# Changing a nanobody against ATG10, one residue at a time

An aspartate stands out on one helix of the target, a negative charge set between a leucine and an isoleucine. The target is the ubiquitin-like-conjugating enzyme ATG10 from Auxenochlorella protothecoides, and the binder is a 125-residue nanobody.

Target sequence: MLDPVEFKLGAQELARAWAEVCPGGPLWEWVPQMTAFASSKGGGYLQLARVPVRGEGGSVAFFTYHILYSPSYRVPVLHFTAHDSAGATIHGLDILPHLPGPADGDASPLDSVLSQEDHPFLDEPFFQVHPCASQDTLALMLRGARGIPQGTSQLLRYMIAWLSVAAQPVGLAVPLSLHLQTQPGP

Starting nanobody: QVQLVESGGGVVQTGDSLMLSCTVSGHSISRAAMGWFRQTPRKQREFVAAISSSGSYKIYGNSVKGRFTVSRDNAKNMVYLRMNSLKPEDTAVYFCAVLLTFSWDTSREGKYNYWGQGTQVTVSS

All structures and outcomes here are model predictions, untested by experiment. Residues are numbered sequentially along each chain, not by an antibody scheme. Each design makes one change to the parent sequence, the best so far, and is compared with it. The starting nanobody has no reliably modelled position on the target.

## Tyrosine 57 to phenylalanine

Set against the parent sequence, tyrosine 57 to phenylalanine loses on predicted binding. This CDR2 change keeps the aromatic ring and removes its hydroxyl. Neither version docks convincingly, so any role for the hydroxyl is an inference.

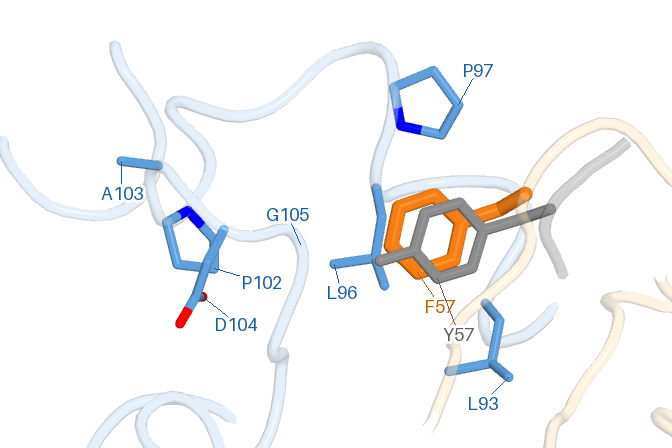
Tyrosine 57 to phenylalanine near target Leu93, Leu96 and Gly105, with the old side chain gray, the new one orange and target residues blue. Each close-up shows one of several predicted models, with close polar atoms joined by dashes; a bond that most other predictions lack is treated as absent in the text.

## Tyrosine 57 to arginine

Swapping tyrosine 57 to arginine impairs modelled binding. Arginine can donate hydrogen bonds but is flexible and charged, and the pose stays uncertain. Taken with the phenylalanine result, this suggests the position prefers a ring and a hydroxyl together.

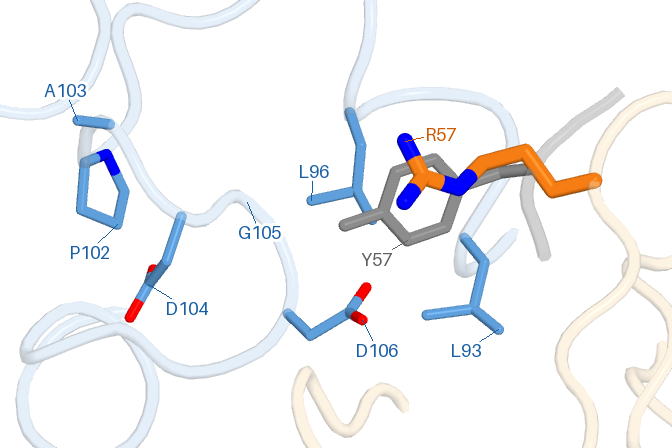
Tyrosine 57 to arginine, with target Leu93, Leu96, Asp104 and Asp106.

## Aspartate 105 to glutamate

With aspartate 105 changed to glutamate, the nanobody is expected to bind about as tightly as before. Unlike its parent, this design settles into a pose, with Glu105 in CDR3 resting against the target's Ser108 and Asp111. Repulsion from Asp111 may offset that packing. The change is not kept.

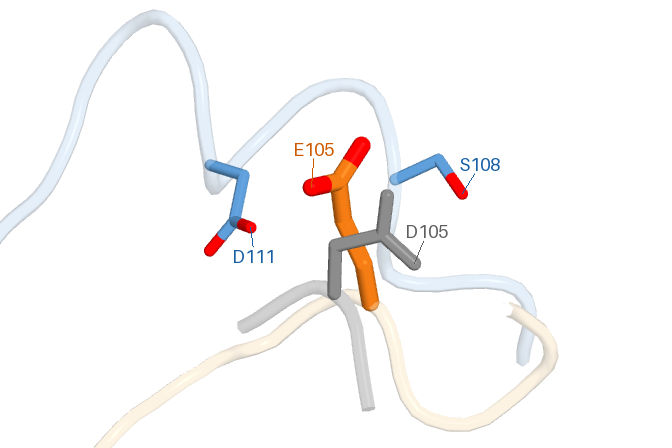
Aspartate 105 to glutamate beside target Ser108 and Asp111.

## Serine 103 to phenylalanine

For serine 103 to phenylalanine, predicted affinity is essentially flat. A large hydrophobic ring replaces a small polar group in CDR3, but with neither version placed reliably, contacts cannot explain the tie. Ser103 stays.

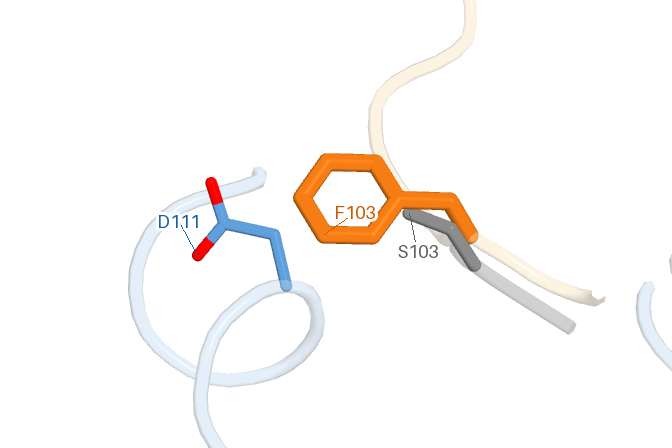
Serine 103 to phenylalanine, with target Asp111.

## Phenylalanine 102 to tyrosine

The phenylalanine 102 to tyrosine design is predicted to associate less readily than the parent sequence. It adds a hydroxyl to a CDR3 ring. Burying such a group without a partner is costly, although the unresolved pose leaves that explanation a guess.

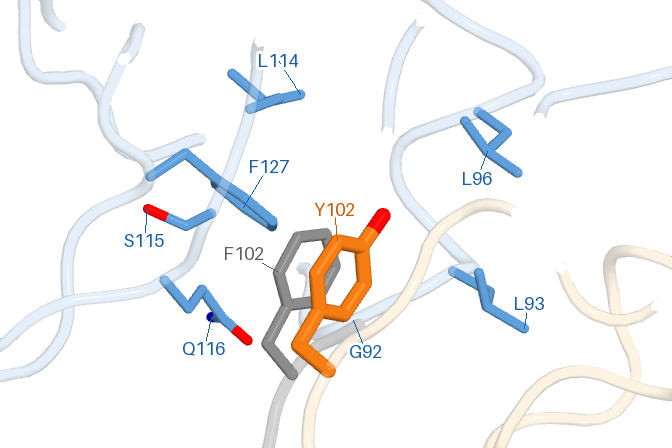
Phenylalanine 102 to tyrosine among target Gly92, Leu93, Gln116 and Phe127.

## Serine 52 to aspartate

Between serine 52 to aspartate and the parent sequence, the computed advantage goes to the parent. The change brings negative charge into CDR2, and there are no dependable contacts to account for the loss.

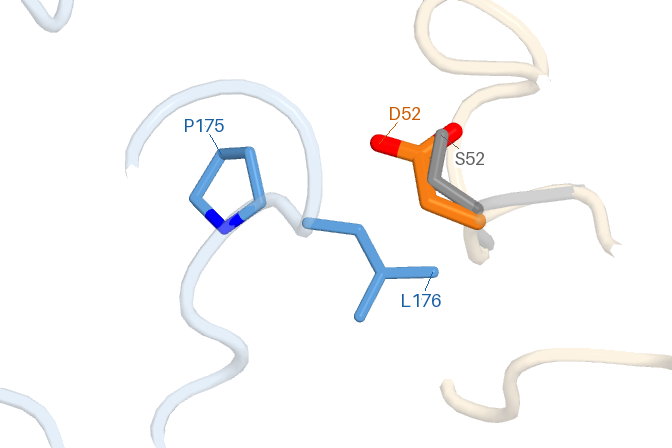
Serine 52 to aspartate near target Pro175 and Leu176, with the old binder laid onto the new pose.

## Serine 56 to aspartate

Changing serine 56 to aspartate reduces predicted binding. At this CDR2 position, a hydroxyl that can donate a hydrogen bond becomes a carboxylate that normally only accepts them. The docking remains too uncertain to identify a partner.

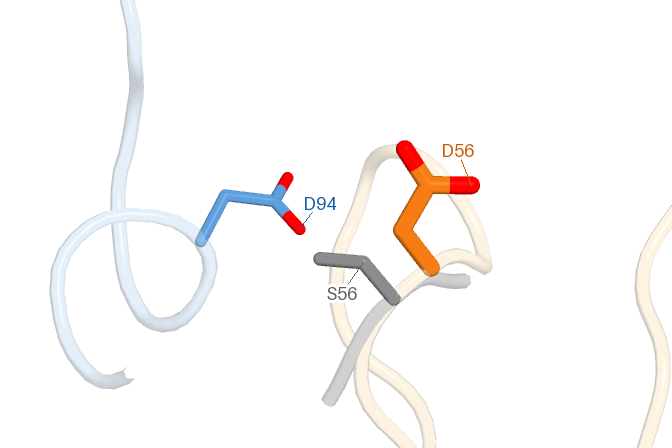
Serine 56 to aspartate, with target Asp94.

## Serine 56 to tyrosine

Once serine 56 becomes tyrosine, the nanobody is a weaker binder in the model. Again no clear pose emerges. Tyrosine retains a hydroxyl but holds it much farther from the backbone, so the group alone seems insufficient.

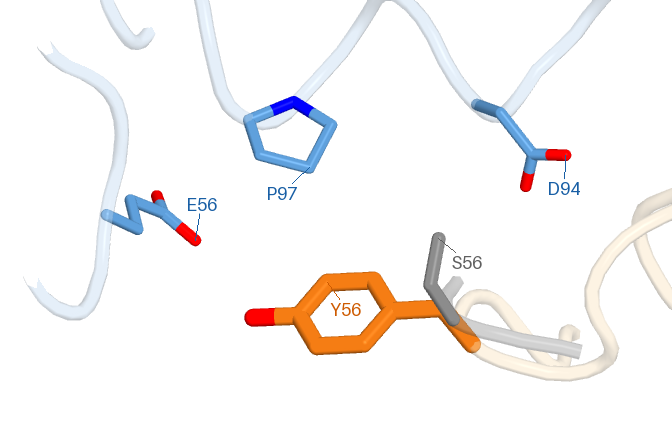
Serine 56 to tyrosine, with target Glu56, Asp94 and Pro97.

## Alanine 33 to isoleucine

With alanine 33 to isoleucine, computed affinity goes down. The branched side chain adds bulk to CDR1 and could crowd its neighbours, but no trustworthy pose supports this reading.

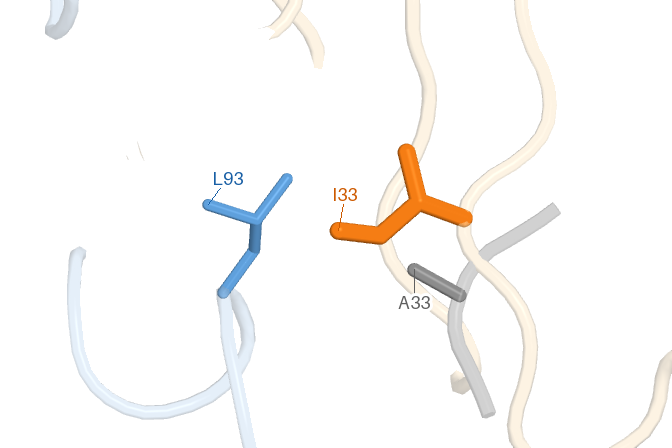
Alanine 33 to isoleucine, with target Leu93.

## Serine 53 to alanine

The serine 53 to alanine design is expected to associate about as readily as the parent sequence. Removing this CDR2 hydroxyl leaves the docking unresolved. The parent is still the starting nanobody.

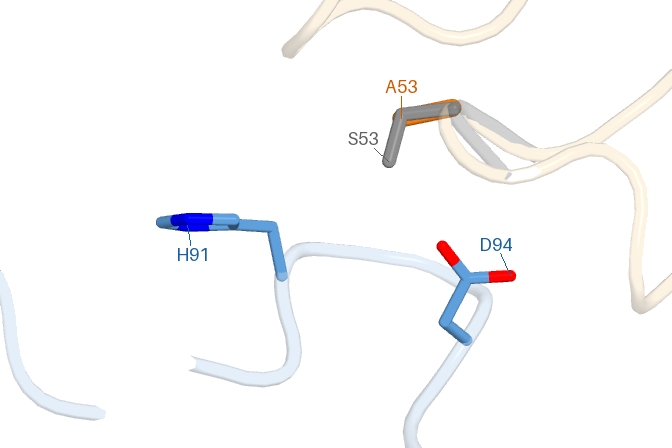
Serine 53 to alanine, with target His91 and Asp94.

## Tryptophan 104 to phenylalanine

Measured against the parent sequence in the model, tryptophan 104 to phenylalanine holds a large advantage in predicted binding. With tryptophan in this CDR3 position, the nanobody has no settled pose. Now Phe104 nestles among the target's Leu93, Ile95, Leu96, Ala107, Leu110, Asp111 and Leu114, and its backbone hydrogen-bonds to Asp111.

These mostly hydrophobic residues come from helices and a strand. The smaller, wholly nonpolar ring probably fits between them where tryptophan's double ring cannot. This design becomes the parent sequence.

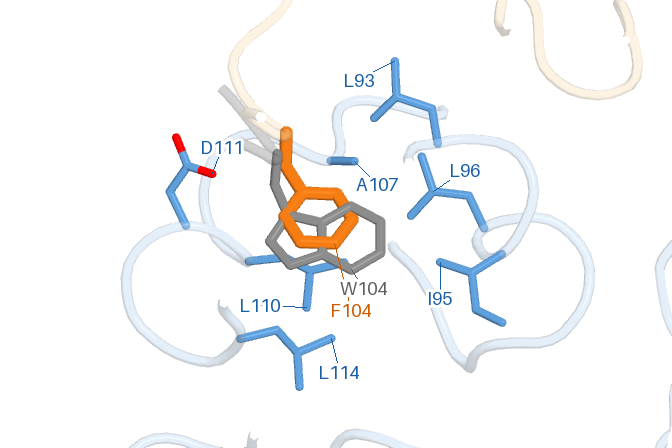
Tryptophan 104 to phenylalanine among target Leu93, Ile95, Leu96, Ala107, Leu110, Asp111 and Leu114.

## Aspartate 105 to leucine

Introducing aspartate 105 to leucine severely impairs predicted binding. In the parent, Asp105 lies against the target's Ser108, close to the like charge of Asp111. Removing that charge looks helpful, yet with leucine the defined pose disappears.

The contacts do not explain this. Since glutamate is tolerated in the starting nanobody, the position may need a polar or acidic group, perhaps to face water or support the loop.

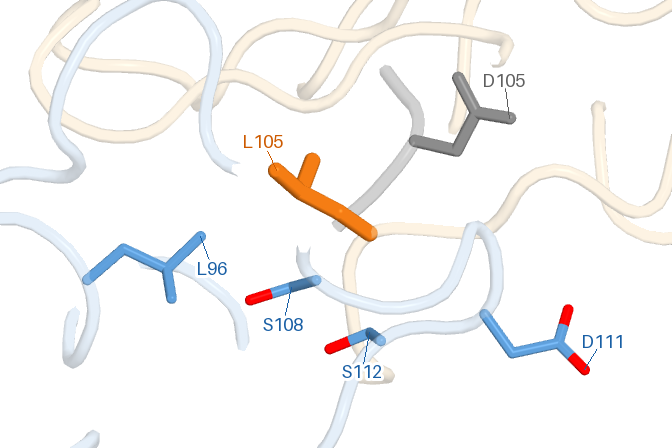
Aspartate 105 to leucine, with target Leu96, Ser108, Asp111 and Ser112.

## Serine 56 to isoleucine

Once serine 56 becomes isoleucine, the modelled binder is weaker. The parent's Ser56 hydrogen-bonds to the target's Asp94, the aspartate between leucine and isoleucine. Ile56 cannot supply that bond and only grazes Asp94, while the binder's Ser52 also loses its packing against it.

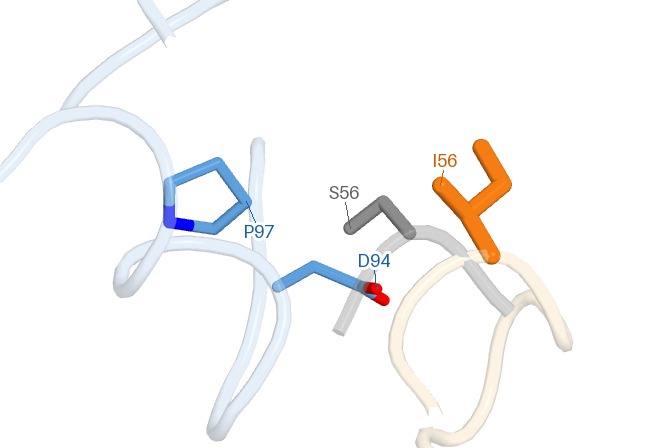
Serine 56 to isoleucine beside target Asp94 and Pro97.

## Serine 56 to alanine

For serine 56 to alanine, expected affinity falls. The hydrogen bond to Asp94 again gives way to a faint contact. The binder's Ser52 stops packing against Asp94, and its Tyr57 loses a hydrogen bond to the backbone of the target's Gly105.

Alanine is small, so bulk alone cannot explain the losses here. The results for aspartate, tyrosine, isoleucine and alanine all fit a need for a short hydrogen-bond donor that helps hold CDR2 in place.

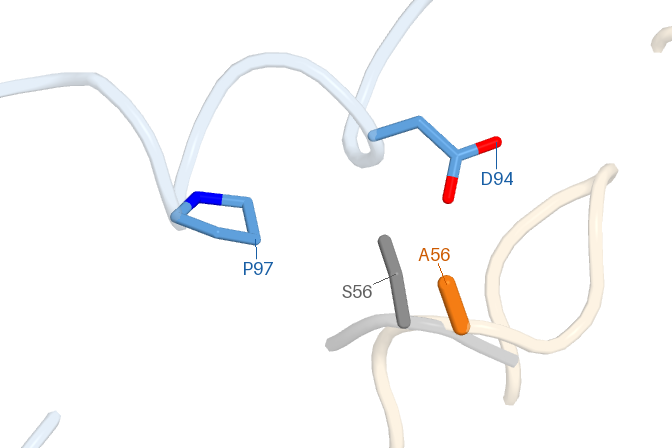
Serine 56 to alanine beside target Asp94 and Pro97.

## Serine 53 to alanine

Made alongside Phe104, serine 53 to alanine gives a design predicted to associate more readily than the parent sequence. Ser53 hydrogen-bonds to the target's Asp94, whereas Ala53 makes only marginal contact, so the contacts do not account for the gain. Neighbouring serines may already satisfy the carboxylate.

The change is kept. It makes no clear difference in the starting nanobody, which shows why a neutral change can be worth retesting in a new parent.

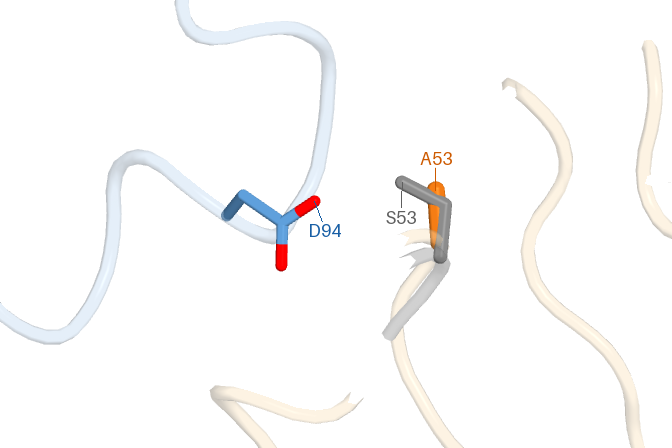
Serine 53 to alanine beside target Asp94.

## The resulting nanobody

The best design combines tryptophan 104 to phenylalanine with serine 53 to alanine. Its predicted binding is far better than that of the start, although the modelled interface is only moderately certain.

Final sequence: QVQLVESGGGVVQTGDSLMLSCTVSGHSISRAAMGWFRQTPRKQREFVAAISASGSYKIYGNSVKGRFTVSRDNAKNMVYLRMNSLKPEDTAVYFCAVLLTFSFDTSREGKYNYWGQGTQVTVSS

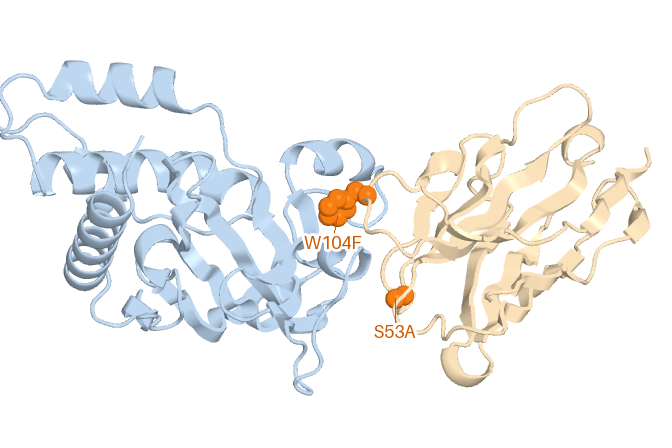
The whole final complex, with the target pale blue, the binder pale orange and the side chains that differ from the start as orange spheres.

## What this target wants from a binder

The predictions favor a hydrophobic anchor in CDR3, with phenylalanine rather than tryptophan at binder position 104, set among the target's Leu93, Ile95, Leu96, Leu110 and Leu114. Nearby, the binder's Phe102 lies against Gly92, Gln116 and Phe127, and its Ser103 hydrogen-bonds to Asp111.

In CDR2 they favor small hydroxyl groups around the target's Asp94. The binder's Ser52, Ser54 and Ser56 all hydrogen-bond to it, while position 53 does better as alanine once Phe104 is present. Binder Tyr57 suits a mixed surface, packing against Leu93, Leu96 and Ala103 and hydrogen-bonding to the backbone of Gly105 and Ala107.

The models argue against replacing the binder's Ser56 or Tyr57, and against aspartate at 52, isoleucine at 33 or tyrosine at 102, though these last three are judged without a reliable pose. They also favor keeping Asp105 over leucine, despite the nearby negative charge on the target.